Residue replacements in a minibinder against a bacterial DUF4174 domain-containing protein

Target sequence: MSFNLAFTKKRTILTLMLLLITLNTQGAGMNSLSDYQWKNRLILVQAADKNGGEIDTLRSARAAVDDRDIVWFVNTGADLVSNQDGVSSSLESEIKALLDQFRSDERVLLIGKDGGMKSREPSLDLDAIFRRIDRMPMRMREMRSD

Starting binder sequence: MSIEEQIDELAEELAELAREAGEDVSKEELKKKFEEFQKAVQKNGEGAHKAANRLQRKLQKLAKGKVDFENVPGLLDFYRRVAGVRKL

A model of the two together, with the target as the first chain:
Amino acid sequence: MSFNLAFTKKRTILTLMLLLITLNTQGAGMNSLSDYQWKNRLILVQAADKNGGEIDTLRSARAAVDDRDIVWFVNTGADLVSNQDGVSSSLESEIKALLDQFRSDERVLLIGKDGGMKSREPSLDLDAIFRRIDRMPMRMREMRSD
Amino acid sequence: MSIEEQIDELAEELAELAREAGEDVSKEELKKKFEEFQKAVQKNGEGAHKAANRLQRKLQKLAKGKVDFENVPGLLDFYRRVAGVRKL
């Protein structure tokens, strides 16, 4: 009898461990806006036109964006563009649904590190957003402790 | 400062901010939520981010959503201390 029960269990356990490793790496990215709480401020944008002026504005301000721990998302309709890699489909759906909840003149949402809505604006005014953030006591503490 | 003193200061600050917003929130109930968070992470091994999100929801419920936690600068420092994450 060539059946090896111990060998069979060992292969089954290894297969399950490889499956768990694969599943864990597939789920390592951000799956919800709540995954950013306590880490990042969020700027969510419903794009005003196809030409992506908001994307260019946000990309050109990279240093100031990064200094404030900002993650941004721009919904162009067809795509969701971000300064984050690996946006999951569940996160994309959540962002699009959130943007759809607001009026067409509430196209730019600022969400604080506490997950709270801080502003809703008709257009992207990044300097105004930076000034609003810089007046927040949590941001002031961040600047002083660095 | 001890973590107990840090919890006391945070609870006092949150109670004051809630009172300024028209909500009379017990400092002792706030302390309890911070202590539950600390225990969940440090004693029971819960993931710090998940526990912190639960803490935030409980604090917002007590404050009836009227306290802006960006106005409580020590919250991030406390989260990092309990989670074992250093600034440097």
């Amino acid at each position: 009898m060539s059946f090896n029960l111990a060998f069979t269990k060992k292969r089954t356990i290894l297969t399950l461990m490889l499956l768990l490793i694969t599943l864990n790496t597939q789920g390592a990215g951000m799956n919800s806006l709540s995954d950013y709480q306590w880490k990042n401020r969020l700027i969510l944008v419903q794009a005003a036109d196809k030409n992506g002026g908001e994307i260019d504005t946000l990309r050109s301000a990279r240093a100031a964006v990064d200094d404030r721990d900002i993650v941004w998302f721009v919904n162009t309709g067809a795509d969701l563009v971000s300064n984050q890699d690996g946006v999951s489909s569940s996160l994309e759906s959540e962002i699009k649904a959130l943007l759809d909840q607001f009026r067409s003149d509430e196209r730019v949402l600022l969400i604080g590190k506490d997950g709270g809505m801080k502003s809703r604006e008709p257009s992207l005014d990044l300097d105004a957003i930076f000034r609003r953030i810089d007046r927040m006591p949590m941001r002031m503490r961040e600047m002083r402790s660095d | 400062m001890s973590i107990e003193e840090q919890i006391d200061e945070l609870a006092e600050e949150l109670a004051e901010l809630a009172r300024e917003a028209g909500e009379d929130v017990s400092k002792e109930e706030l302390k309890k939520k911070f202590e539950e968070f600390q225990k969940a992470v440090q004693k029971n091994g819960e993931g710090a981010h998940k526990a912190a999100n639960r803490l935030q929801r409980k604090l917002q419920k007590l404050a009836k959503g009227k306290v802006d936690f960006e106005n409580v600068p020590g919250l991030l420092d406390f989260y990092r201390r309990v989670a074992g994450v250093r600034k440097l």

All structures and binding effects described here were computed, and none was measured.

1. Valine in place of Asn71, with leucine in place of Val72, was predicted to be very damaging. In the parent sequence, binder loop residue Asn71 lay against target Pro137, while Val72 only grazed target Met138. The design had no reliable bound pose, and neither replacement could be blamed alone.

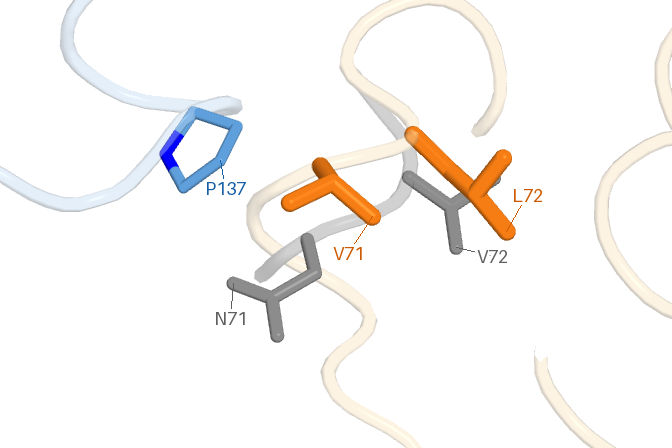
Replacements at 71 and 72 overlaid on the parent pose near target Pro137, with old side chains gray, new ones orange and target residues blue. Only one of the repeated predictions is pictured each time, with dashes for its possible hydrogen bonds; only those that persist from model to model count as bonds in the text.

2. With glutamine in place of Glu70, predicted affinity was far lower. This loop glutamate had formed a salt bridge with target Arg41, hydrogen-bonded to the backbone of target Lys113 and Met138, and touched target Gly112, Lys118 and Met136. Glutamine is similar in size but neutral, so the failure to find a dependable pose suggested that the charge mattered.

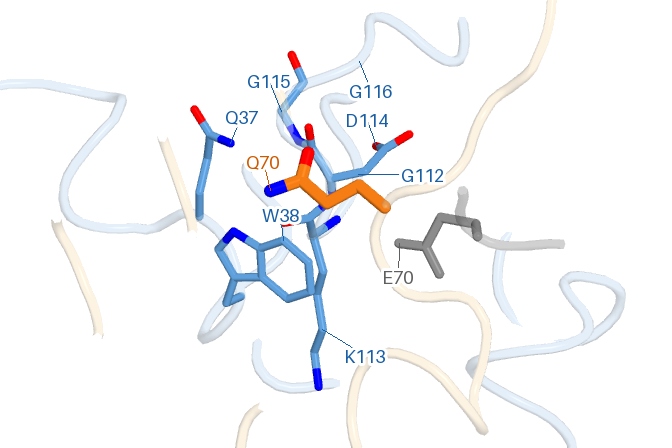
Glutamine in place of Glu70, overlaid on the parent pose near target Trp38, Lys113 and Asp114.

3. Glycine in place of Ala52 was predicted to be advantageous. The alanine, in helix 3, had rested on target Trp38, which glycine scarcely reached, while binder Asp68 gained packing against target Lys118. A small shift in fit may have helped, but the contacts gave no clear explanation. This design became the parent sequence.

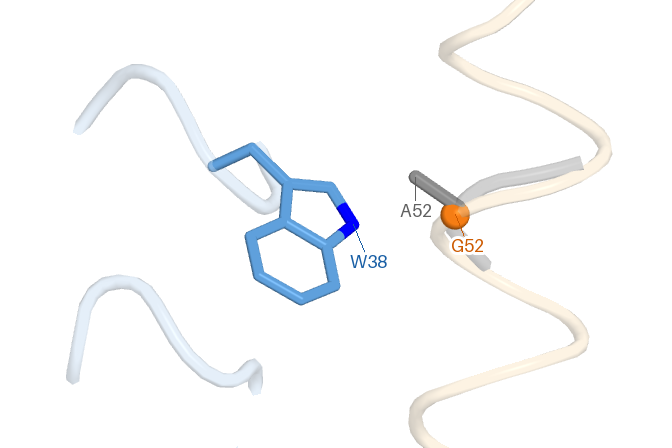
Glycine in place of Ala52, beside target Trp38.

4. Asparagine in place of Glu70 and methionine in place of Leu75 together gave a much lower predicted affinity. No credible complex emerged. Leu75, in helix 4, had packed against target Trp38. Losing the charge that paired with target Arg41 was a plausible cause, as in design 2, although methionine may have contributed.

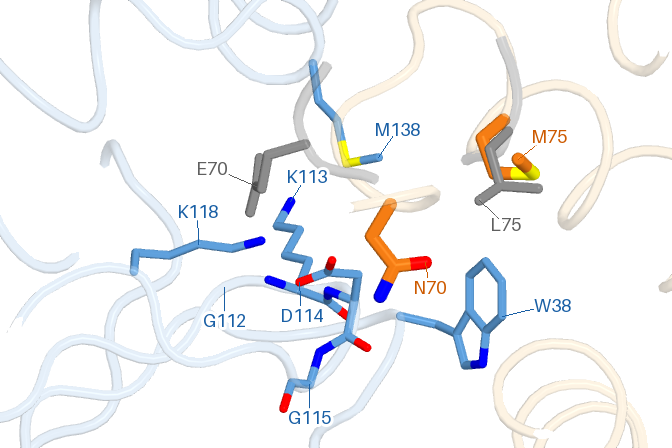
Replacements at 70 and 75 overlaid on the parent pose near target Trp38, Lys118 and Met138.

5. Valine in place of His49, with isoleucine in place of Tyr79, was predicted to be severely damaging. His49, in helix 3, had hydrogen-bonded to the backbone of target Asp35 and Gln37, which a valine side chain cannot do. Tyr79, in helix 4, had lain against target Trp38. Either change could have left the pose unresolved.

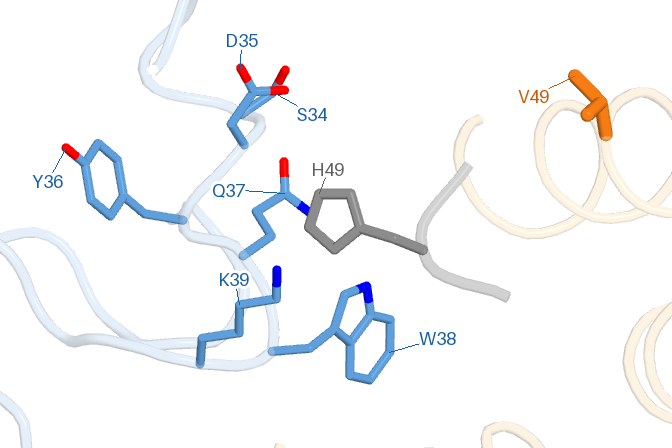
Valine in place of His49, overlaid on the parent pose beside target Ser34 to Lys39.

6. Predicted affinity was much lower with histidine in place of Gln56. The helix 3 glutamine had touched target Asp114 and hydrogen-bonded to its backbone. The stiffer ring may have fitted poorly in this parent sequence, but the placement was too uncertain to tell.

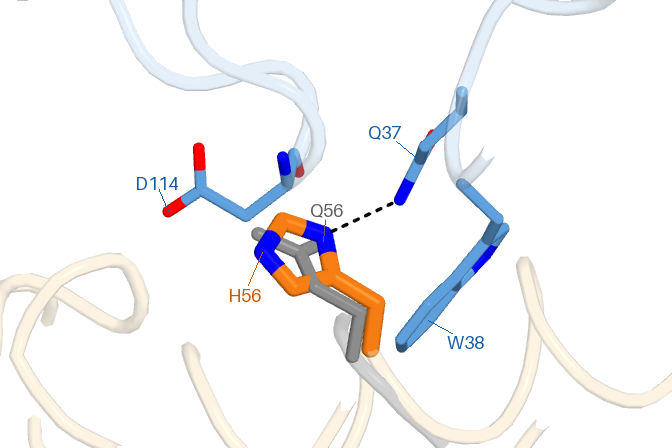
Histidine in place of Gln56, near target Gln37, Trp38 and Asp114.

7. Lysine in place of Asn44 and glutamine in place of His49 were jointly predicted to be very damaging. Asn44, in helix 2, had made no lasting target contact, and glutamine could in principle supply hydrogen bonds like those of His49. The earlier contacts thus did not explain why the design lacked a settled pose.

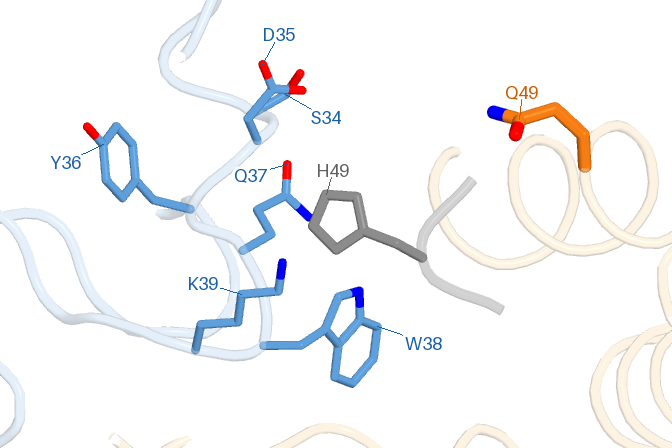
Glutamine in place of His49, overlaid on the parent pose beside target Ser34 to Lys39.

8. With histidine in place of Asn53 and leucine in place of Tyr79, predicted affinity was sharply lower. Asn53, in helix 3, had hydrogen-bonded to target Trp38 and the backbone of target Ser34. No trustworthy pose remained, perhaps because histidine disturbed those bonds or because leucine lacked an aromatic ring to set against target Trp38.

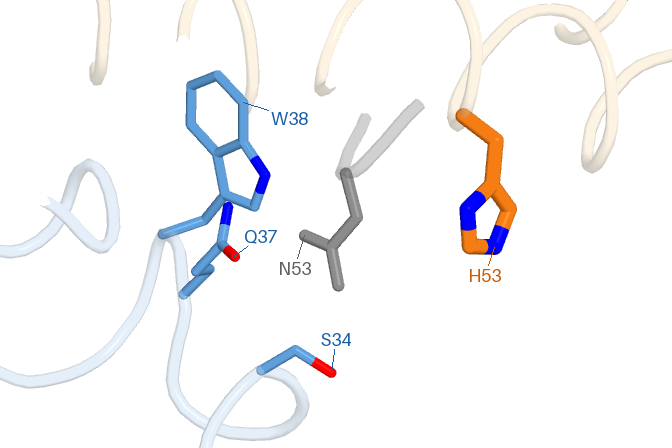
Histidine in place of Asn53, overlaid on the parent pose near target Ser34, Gln37 and Trp38.

9. Glutamine in place of His49, with valine in place of Ala63, gave a far higher predicted affinity. Gln49 kept the hydrogen bonds to the backbone of target Asp35 and Gln37 and added one to that of target Ser34. Position 63, in helix 3, had no steady target contact before or after. The flexible amide may have suited this backbone, but given design 7, credit belonged only to the pair. Both replacements were carried forward.

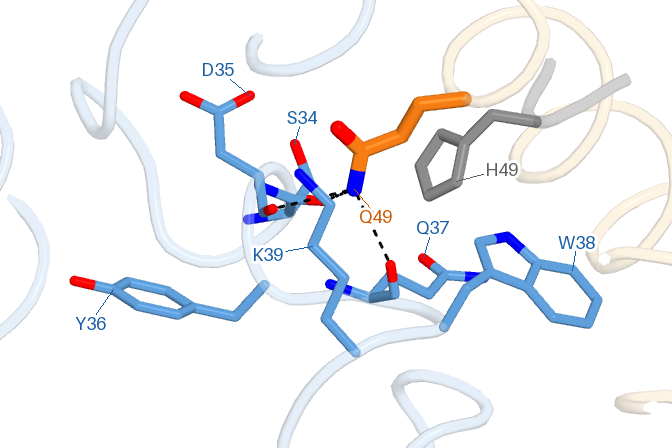
Glutamine in place of His49, beside target Ser34 to Lys39.

10. Histidine in place of Gln56, now alongside Gln49 and Val63, was predicted to be highly damaging. It preserved the hydrogen bond to the backbone of target Asp114, packed against that residue and added a hydrogen bond to target Gln37. These contacts did not account for the decline.

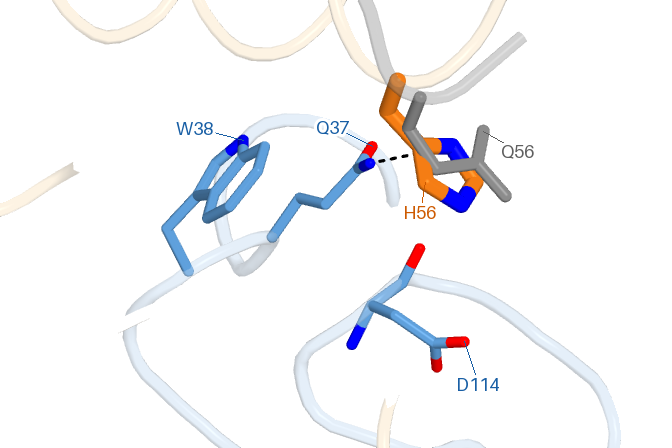
Histidine in place of Gln56, with target Gln37, Trp38 and Asp114.

11. Lysine in place of Arg57 was predicted to be tolerated, with affinity about unchanged. Neither basic residue engaged the target consistently from this helix 3 position, although binder Gln49 lost its hydrogen bond to the backbone of target Asp35. The parent sequence was kept.

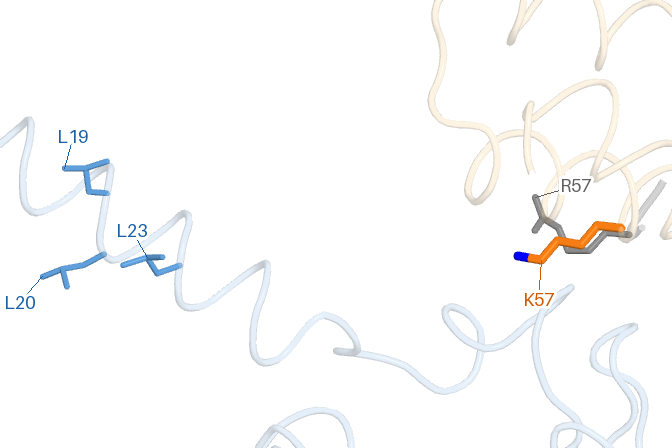
Lysine in place of Arg57, shown with target Leu19, Leu20 and Leu23.

12. Phenylalanine in place of both Pro73 and Leu88 led to a far lower predicted affinity. Pro73 had lain against target Pro137 and Arg141, whereas the terminal Leu88 had no persistent contact. The binder could not be placed with confidence. Proline may have held its loop in shape, but its replacement was not tested alone.

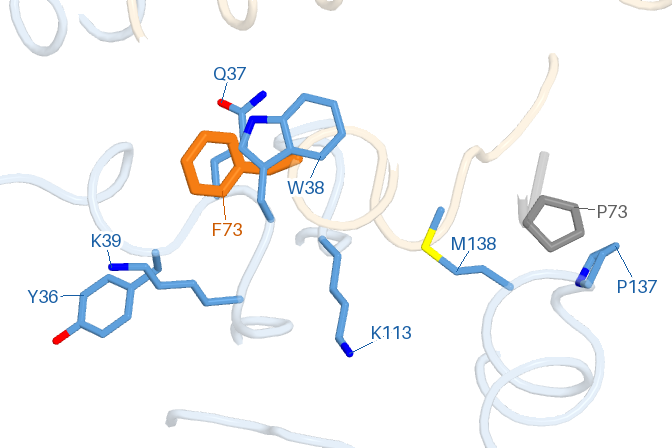
Phenylalanine in place of Pro73, overlaid on the parent pose near target Trp38, Pro137 and Met138.

13. Alanine in place of Gly52, with phenylalanine in place of Tyr79, was predicted to be advantageous. The restored methyl group and the new ring both packed against target Trp38, as did binder Leu88. Binder Pro73 reached target Met138, while Gln56 lost its hydrogen bond to the backbone of target Asp114. Fuller nonpolar packing around the tryptophan may have outweighed that loss. The pair, whose separate effects were unknown, entered the parent sequence.

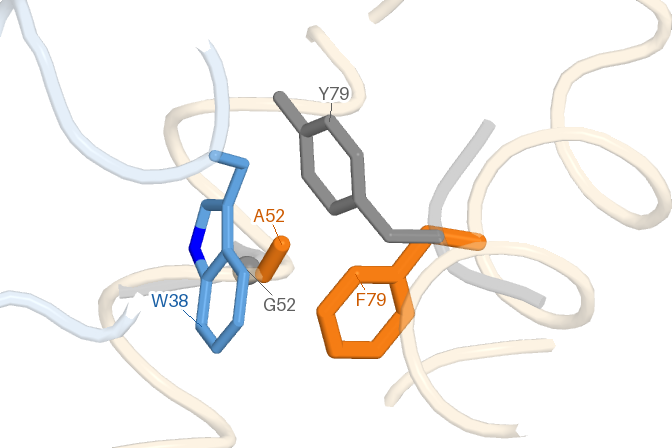
Phenylalanine in place of Tyr79 and alanine in place of Gly52, around target Trp38.

14. With histidine in place of Gln56 in this parent sequence, predicted affinity was higher. Glutamine had packed against target Trp38, and histidine touched both it and target Asp114. Binder Leu76 also gained contact with target Trp38, while Pro73 left target Met138. Unlike in designs 6 and 10, the outgoing glutamine had no backbone hydrogen bond, and Ala52 and Phe79 were present, which may explain the reversal. His56 was retained.

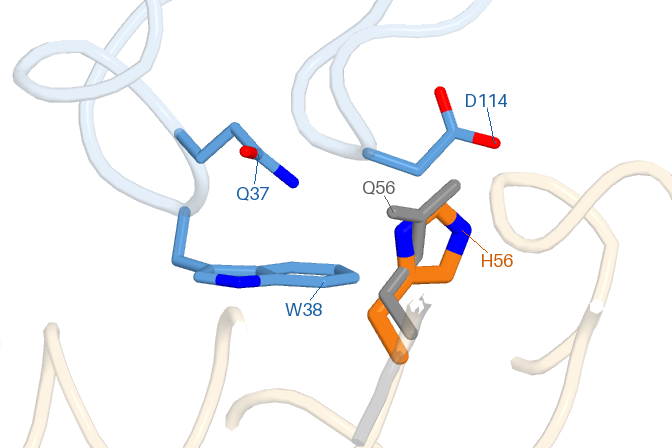
Histidine in place of Gln56, beside target Gln37, Trp38 and Asp114.

15. Aspartate in place of Asn71, with phenylalanine in place of Leu76, was predicted to be strongly damaging. Position 71 still touched target Pro137, and position 76, in helix 4, still met target Trp38 and Met138. Binder Glu70, however, now lay near the like-charged target Asp114. Repulsion or crowding by the larger ring were possible causes that could not be separated.

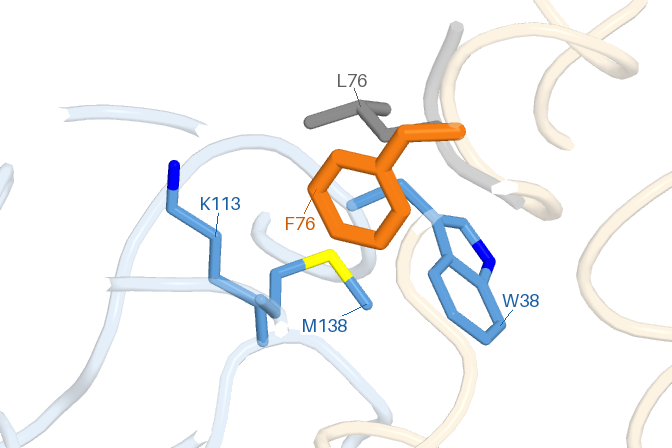
Phenylalanine in place of Leu76, near target Trp38, Lys113 and Met138.

16. Predicted affinity was far lower with methionine in place of Gln49. Methionine packed against target Trp38 and Lys39 but lost the hydrogen bonds to the backbone of target Asp35 and Gln37. Binder Asn53 also lost its bond to the backbone of target Ser34, although His56 gained one to target Gln37. Nonpolar packing apparently could not substitute for a hydrogen-bond donor here.

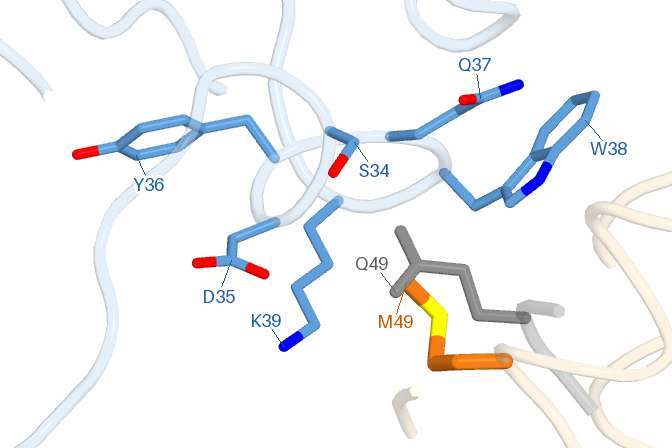
Methionine in place of Gln49, beside target Ser34 to Lys39.

Design 14 was the best overall, with a confidently modelled interface and a predicted affinity far above that of the start. It differed from the start at Gln49, His56, Val63 and Phe79.

Final binder sequence: MSIEEQIDELAEELAELAREAGEDVSKEELKKKFEEFQKAVQKNGEGAQKAANRLHRKLQKLVKGKVDFENVPGLLDFFRRVAGVRKL

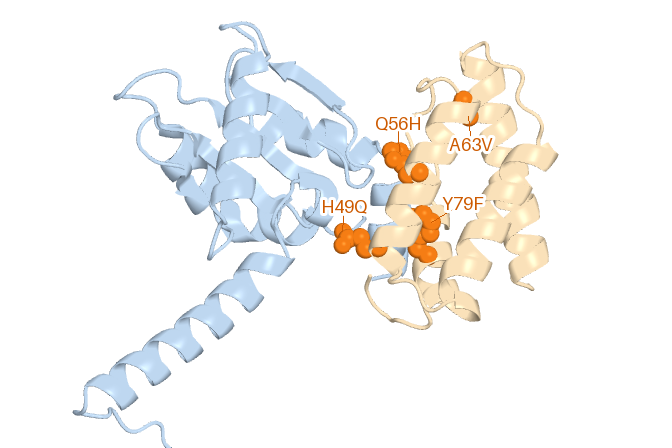
The final complex, with the target pale blue, the binder pale orange and side chains that differ from the start as orange spheres.

The predictions favored a binder that surrounded target Trp38 with a small residue at 52, leucines at 75, 76 and 88, and an aromatic ring at 79. Along target Ser34 to Gln37, they favored hydrogen-bond donors, namely Gln49 and Asn53. In the loop, they favored a negative charge at 70 facing target Arg41, with Asn71 and Pro73 against target Pro137. Binder Asp68 and Asp77 formed further salt bridges with target Lys118 and Arg141, but were never varied. Histidine at 56 was favored only once Ala52 and Phe79 were both present. The clearest changes to avoid were a neutral amide at 70 and a nonpolar side chain at 49. Replacements at 53, 71, 72, 73, 75 and 76 also fared poorly in the predictions, but only in pairs, so their individual effects remained uncertain.